# A Minibinder on a RimI-like Acetylase

The target is a ribosomal protein S18 acetylase RimI-like enzyme from Nonomuraea, and the binder is a designed protein of 80 residues.

Target sequence: MDIREGAAADAGPIAALHTRSWRTAYAGIFPADYLEGPVEEQQAAMWHERLVNGAKGELLVADDGTSIAGFAYLIPEDGRVLLDNLHVDPALKRSGIGGVLLRQALDRAAGQELYLEVLKENRPAIAFYERHGATRARQFVERFPGFEVDVLEYYWSGIRSDTVPRRSSQAS

Starting binder sequence: MARIERIEIYADDDGATAEGRDEDGNLVPGSGLAEANLTPREFAEFLRYFAYRLDRRFPNAEELADEVLDLADEILEEYA

Predicted structure:
Amino acid sequence: MDIREGAAADAGPIAALHTRSWRTAYAGIFPADYLEGPVEEQQAAMWHERLVNGAKGELLVADDGTSIAGFAYLIPEDGRVLLDNLHVDPALKRSGIGGVLLRQALDRAAGQELYLEVLKENRPAIAFYERHGATRARQFVERFPGFEVDVLEYYWSGIRSDTVPRRSSQAS
Amino acid sequence: MARIERIEIYADDDGATAEGRDEDGNLVPGSGLAEANLTPREFAEFLRYFAYRLDRRFPNAEELADEVLDLADEILEEYA
Repeated sequence: MDIREGAAADAGPIAALHTRSWRTAYAGIFPADYLEGPVEEQQAAMWHERLVNGAKGELLVADDGTSIAGFAYLIPEDGRVLLDNLHVDPALKRSGIGGVLLRQALDRAAGQELYLEVLKENRPAIAFYERHGATRARQFVERFPGFEVDVLEYYWSGIRSDTVPRRSSQAS
Repeated sequence: MARIERIEIYADDDGATAEGRDEDGNLVPGSGLAEANLTPREFAEFLRYFAYRLDRRFPNAEELADEVLDLADEILEEYA
């Protein structure tokens, strides 16, 4: 199992894995017709844009030599780094791949805050991030045509002595 | 990926909503955010967050995202 940089050829396989992960993890959170319809094309378009058209993020891929076991996508943003998806093949969840990917993401953020968004109702993901030292920050609502979902921001402080917690959760 | 033609921002005593709209006036999926109970400074931070999110998800909306950032900066400057 090697962690490698992603390439344009990974766009299709990553989009497929991402779509399957959404349909499994978000059943009962998103409406079924949204998950069964537009999500597939949206994910395909997004990963094509990111990996073929040269968007600003970095893709980390866990490759077992035959298939992609997991991935993480990192976006630099105004002095911090967004972890904009971390997914592991469900058959491999207990193999430690998620932890390896997250550690690599933290290393790549070196000296900068790493943060992410996670659905409030995605309890397994929240437990994973909290177990790995993430701190809960702001909560907001993401709006879709006809429905809404609650979203939480989590972060890891990257700057030891100078790190200041996010305002939304600690200021209220 | 749907094209965002305009941004709508609504704010009152209960909170704020910011959304991208397509050419037919429909909410573009993945563009809309809402947050409750915001001070003016927190509203500006909400707008900055929205703008960065919009730019990440909708590369063709860069100019609109920049306009929202300009608005947020003006508010922060006034209330900072």

Structures and outcomes alike are computed, not measured, so every effect on binding described here is a prediction drawn from models.

## Strand 3 and its neighbor on helix 1

Trial 1 is A34P. In the starting design, the binder's A34 sits on strand 3, where its backbone hydrogen-bonds with the backbone of the target's V141 and its small side chain rests against the target's R143. Under A34P, binding to the target is predicted to be far worse. The model cannot place P34 with any confidence. Proline is a poor fit for the backbone pairing of a strand, which probably accounts for the loss. The swap is dropped, and the starting design remains the current lead.

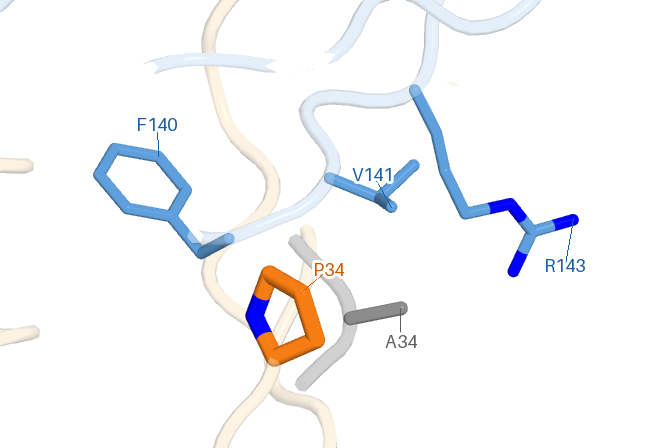
Close-up of A34P beside the target's F140, V141 and R143, with the old side chain in gray, the new one in orange and the target's residues in blue. Only one of the repeated predictions is pictured each time, with dashes for its possible hydrogen bonds; the text counts only contacts that most of the models share.

Trial 2 is G32A + E45N. The binder's G32, also on strand 3, shares a backbone-to-backbone hydrogen bond with the target's R143, while E45 on helix 1 forms a salt bridge with the target's R167. Relative to the current lead, G32A + E45N makes the binder a much poorer predicted binder of the target. A32 keeps the backbone bond and also touches R143, but N45 has only a faint contact with the target's R138. Nearby, the binder's T17 trades its packing against R143 for a hydrogen bond. Asparagine carries no charge, so the lost salt bridge may contribute, though the trial cannot separate the two swaps. Neither is kept.

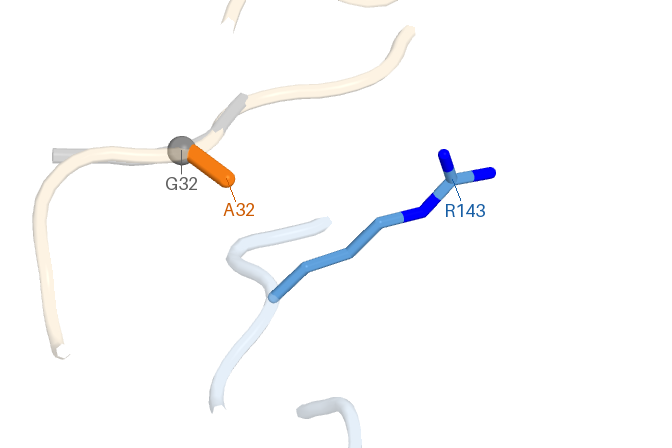
Close-up of G32A beside the target's R143.

Trial 3 is E35I + F46D. The binder's E35, on strand 3, pairs its negative charge with the target's R138 and lies against the target's F140. F46, on helix 1, only grazes R138. Due to E35I + F46D, the interaction is predicted to be severely undermined. Neither new side chain settles into a reliable position. Isoleucine cannot form a salt bridge, which may be part of the cause, but the two swaps are not isolated from each other. The current lead stands.

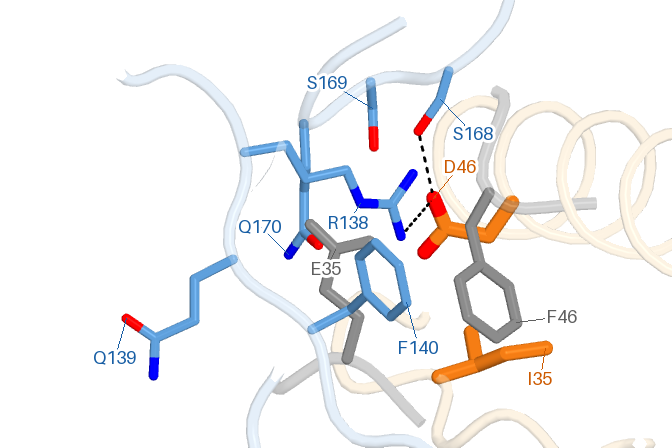
Close-up of E35I + F46D, with the target's R138 and F140 among the residues drawn.

## Around the target's R143 and F140

Trial 4 is L27V. The binder's L27 lies in a loop and nestles against the target's R143, F144 and P145. Carrying L27V, the binder is expected to attach to the target less firmly than the current lead does. V27 reaches only P145. Valine is shorter than leucine, so lost packing is the likely reason. L27 is retained.

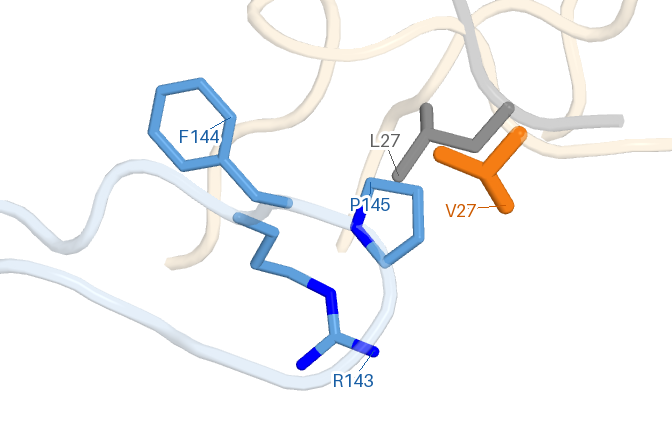
Close-up of L27V beside the target's R143, F144 and P145.

Trial 5 is E19K. The binder's E19, on strand 2, forms a salt bridge with the target's R143. Under E19K, binding to the target is predicted to be far worse. K19 now places a positive charge close to the positive R143, while the binder's T17 exchanges its packing on R143 for a hydrogen bond. Repulsion where there was attraction is the probable cause. E19 stays.

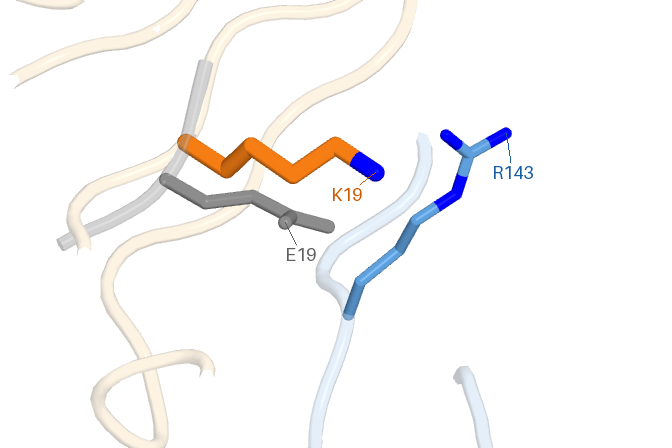
Close-up of E19K beside the target's R143.

Trial 6 is L33N. The binder's L33, on strand 3, rests its greasy side chain on the target's F140. Relative to the current lead, L33N makes the binder a far poorer binder of the target, by prediction. N33 has no dependable placement in the model. A polar amide is likely a weak partner for an aromatic ring that leucine had covered. The swap is not carried forward.

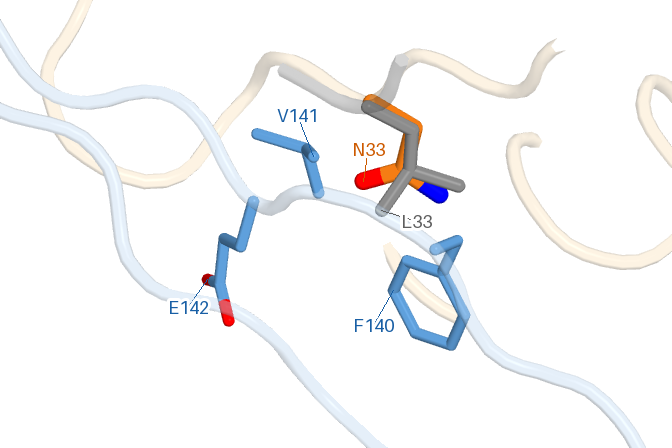
Close-up of L33N beside the target's F140, V141 and E142.

Trial 7 is E19L, a return to the salt bridge between the binder's E19 and the target's R143. Due to E19L, the interaction is predicted to be undermined, plainly but less severely than with E19K. L19 makes no lasting contact with the target. Leucine gives up the attraction without adding a repulsion, which would fit the milder loss. The lead keeps E19.

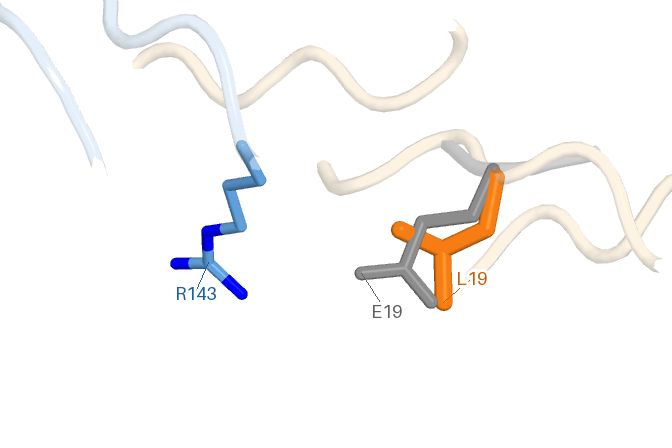
Close-up of E19L beside the target's R143.

## Strand 3 and helix position 52

Trial 8 is A34S + Y52L. A34 is the strand 3 residue whose backbone pairs with the target's V141 and whose side chain touches R143. Y52, on helix 1, lies against the target's E77 and D78. Carrying A34S + Y52L, the binder is expected to attach to the target more firmly than the current lead. S34 keeps the backbone bond with V141 but not the contact with R143, and L52 meets E77 and D78 only lightly. These contacts do not explain the gain, nor does the trial show which swap brings it. Both are carried forward in a new lead.

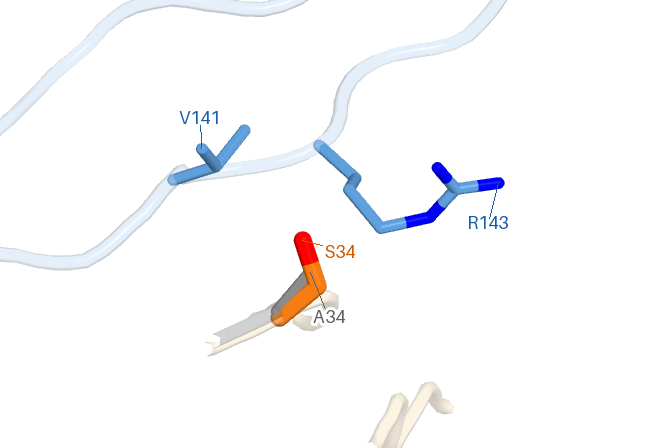
Close-up of A34S beside the target's V141 and R143.

Trial 9 is E35V, made on that new lead. The binder's E35 still holds its salt bridge with the target's R138 and its packing on F140. Under E35V, binding to the target is predicted to be far worse. V35 continues to touch F140, but the salt bridge is gone. With no other swap present, the missing negative charge is the likeliest reason. E35 remains.

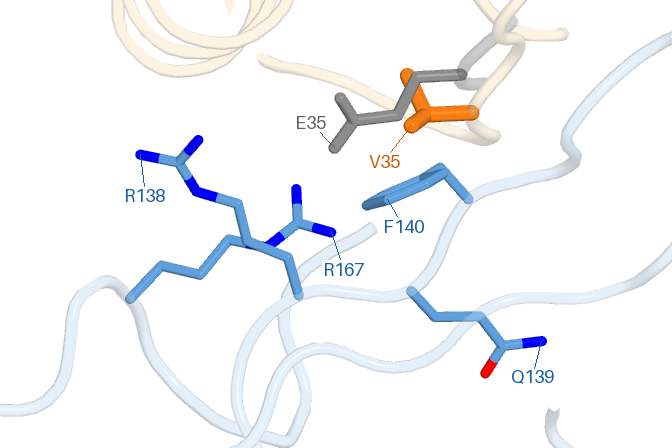
Close-up of E35V, with the target's R138 and F140 among the residues drawn.

Trial 10 is G32R. In the current lead, the binder's G32 has its backbone bond with the target's R143 and no side chain to offer. Relative to that lead, G32R makes the binder a much poorer predicted binder of the target. The model gives R32 no trustworthy position. A long, positive side chain beside the positive R143 is probably unwelcome. G32 is kept.

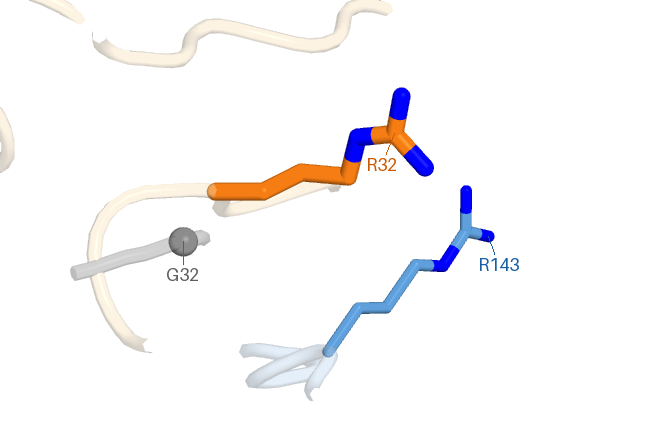
Close-up of G32R beside the target's R143.

Trial 11 is L33Y + L52F. The binder's L33 now lies against the target's F140 and E142, while L52 lightly touches E77 and D78. Due to L33Y + L52F, the interaction is predicted to be badly undermined. Both aromatic side chains are left without a clear placement. Each is bulkier than leucine, so crowding is possible, but the trial does not say at which position. Both leucines stay.

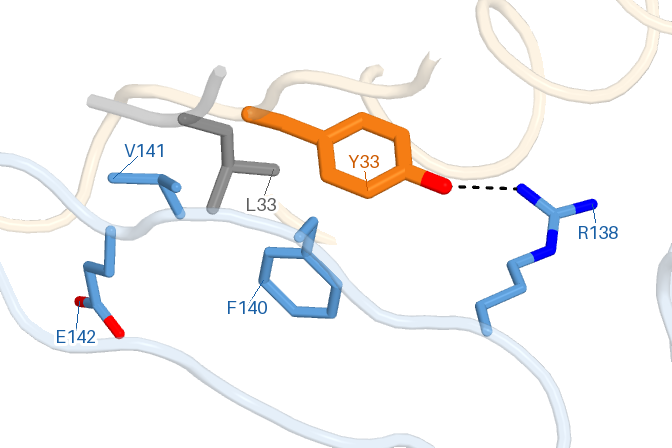
Close-up of L33Y, with the target's F140 and E142 among the residues drawn.

## Along helix 1

Trial 12 is D55N. The binder's D55 has a salt bridge with the target's K56 in the starting design, but no steady contact with the target in the current lead. Carrying D55N, the binder is expected to attach to the target with about equal firmness. N55 makes no steady contact either, so there is probably little to lose. The swap is not adopted.

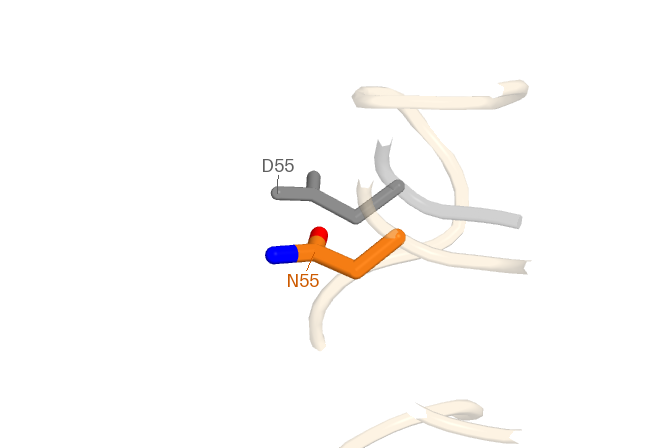
Close-up of D55N, where no target residue is close enough to be drawn.

Trial 13 is L33S + L52D. The same two leucines are replaced, one against the target's F140 and E142, the other near its E77 and D78. Under L33S + L52D, binding to the target is predicted to be far worse. Neither S33 nor D52 is confidently positioned. Serine offers little greasy surface to F140, and aspartate would bring a negative charge towards two acids. Either could contribute, and the trial cannot apportion the loss. The lead is unchanged.

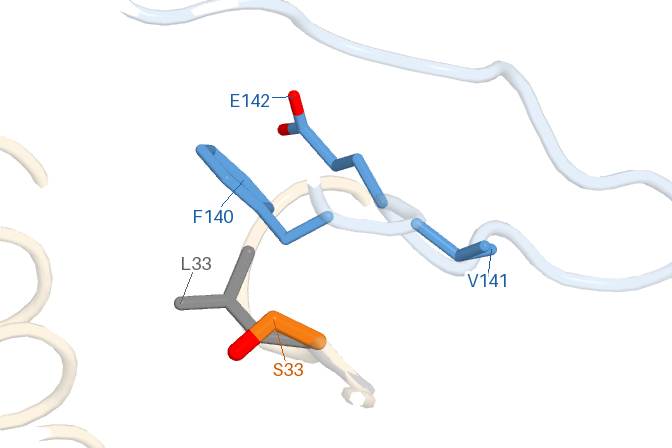
Close-up of L33S beside the target's F140, V141 and E142.

Trial 14 is F46L + Y49F. The binder's F46 only brushes the target's R138, whereas Y49 hydrogen-bonds to E117 and lies across R138 and F140. Relative to the current lead, F46L + Y49F makes the binder a poorer predicted binder of the target. L46 still brushes R138, and F49 keeps its packing but not the hydrogen bond. The binder's R53 gains contact with F140, and R56 gains a hydrogen bond to the target's Y115. Phenylalanine lacks tyrosine's hydroxyl, a plausible reason for the loss, though F46L is not ruled out. Both swaps are dropped.

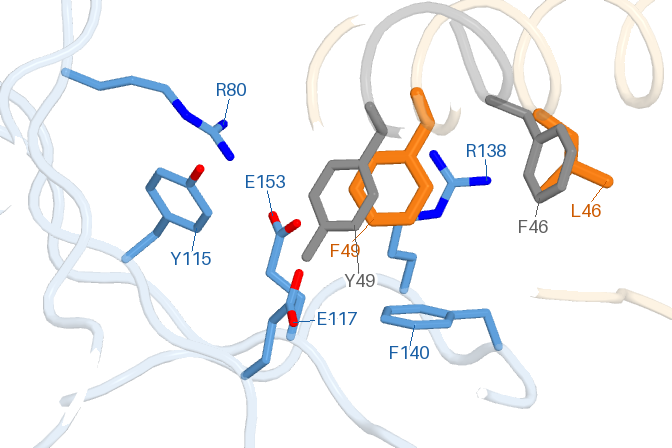
Close-up of F46L + Y49F, with the target's E117, R138 and F140 among the residues drawn.

Trial 15 is R57L. The binder's R57 forms salt bridges with the target's E117 and E142. Due to R57L, the interaction is predicted to be undermined. L57 has no lasting contact with the target. An uncharged side chain cannot replace arginine between two acids, which likely explains the result. R57 stays.

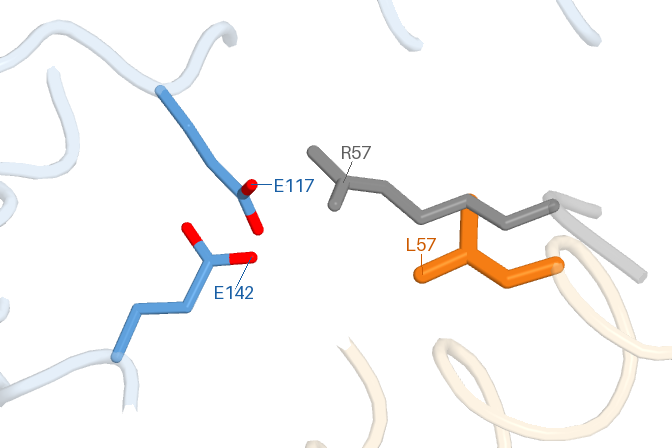
Close-up of R57L beside the target's E117 and E142.

## Position 32 and the helix arginines

Trial 16 is G32N. The binder's G32 still relies on its backbone bond with the target's R143. Carrying G32N, the binder is expected to attach to the target more firmly than the current lead. N32 now uses its side chain to hydrogen-bond to the backbone of R143, and it also packs against that residue. The binder's Y49 gains contact with the target's Y115 and E117, while T17 loses R143 and L27 loses R143 and F144. A compact, polar, uncharged side chain seems to suit this spot. G32N joins A34S and Y52L in the lead.

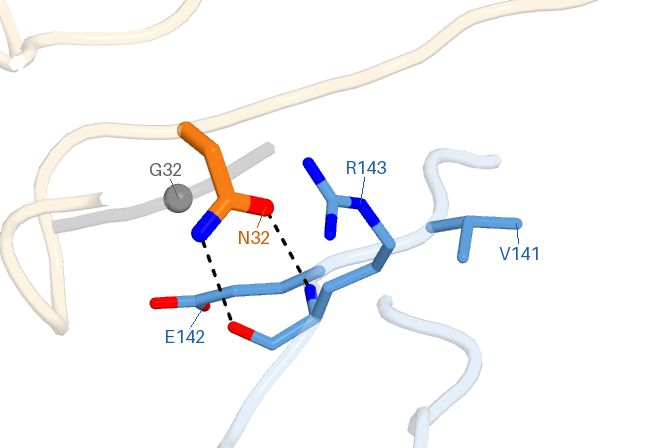
Close-up of G32N beside the target's V141, E142 and R143.

Trial 17 is N32Y + R53I. The binder's N32 holds the backbone of the target's R143, and R53 forms salt bridges with E117 and E142. Under N32Y + R53I, binding to the target is predicted to be far worse. Neither replacement has a well-defined position. Isoleucine cannot answer the two acids, and tyrosine is much larger than asparagine; either may matter, and the trial does not separate them. Both swaps are rejected.

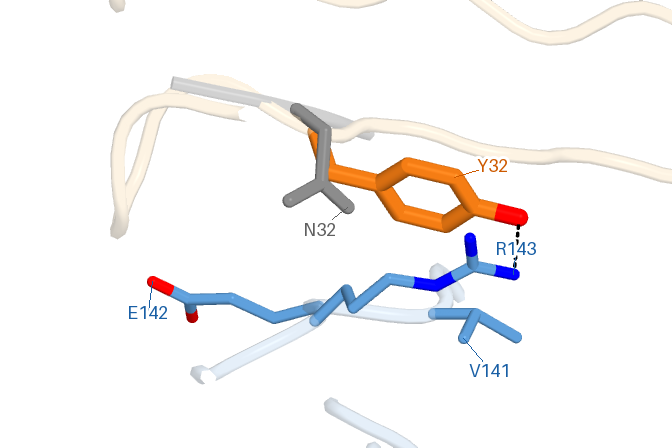
Close-up of N32Y beside the target's V141, E142 and R143.

The best design is therefore the lead from trial 16: the starting binder with G32N, A34S and Y52L. It is predicted to bind far better than the start.

Final binder sequence: MARIERIEIYADDDGATAEGRDEDGNLVPGSNLSEANLTPREFAEFLRYFALRLDRRFPNAEELADEVLDLADEILEEYA

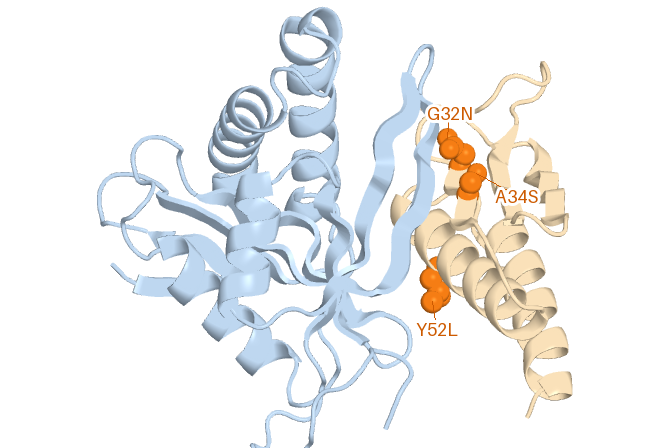
The whole final complex, with the target in pale blue, the binder in pale orange and the side chains that differ from the start as orange spheres.

## What this target wants from a binder

The predictions favor a binder that matches charge with opposite charge around a greasy center. On the target, R138 and R143 call for acids. The binder's E35 answers R138, and losing that charge is costly even when contact with F140 survives. E19 answers R143; a neutral leucine there is predicted to be worse, and a lysine worse still.

The target's F140 favors leucine at binder position 33. Asparagine alone is heavily penalized, and tyrosine and serine also fail, though each came with a change at position 52. At that position leucine is accepted, while phenylalanine and aspartate remain unresolved.

The target's acids, E77, D78, E117 and E142, favor arginines along helix 1. R57 has the clearest support, since its replacement was tested alone. R53 was lost only alongside N32Y, and R48 and R56 make fitting salt bridges but were never changed. Y49 appears useful for both its ring and its hydroxyl, with the caveat that F46 changed too. Position 55 tolerates asparagine.

On strand 3, position 32 favors asparagine over glycine, and arginine is best avoided. Alanine and tyrosine did poorly there only in company with other swaps. Position 34 should keep its backbone pairing with V141: proline is strongly disfavored, while serine is accepted, its own share of the gain unknown. In the loop, leucine at position 27 is favored over valine, although the best design gives up some of that leucine's contacts.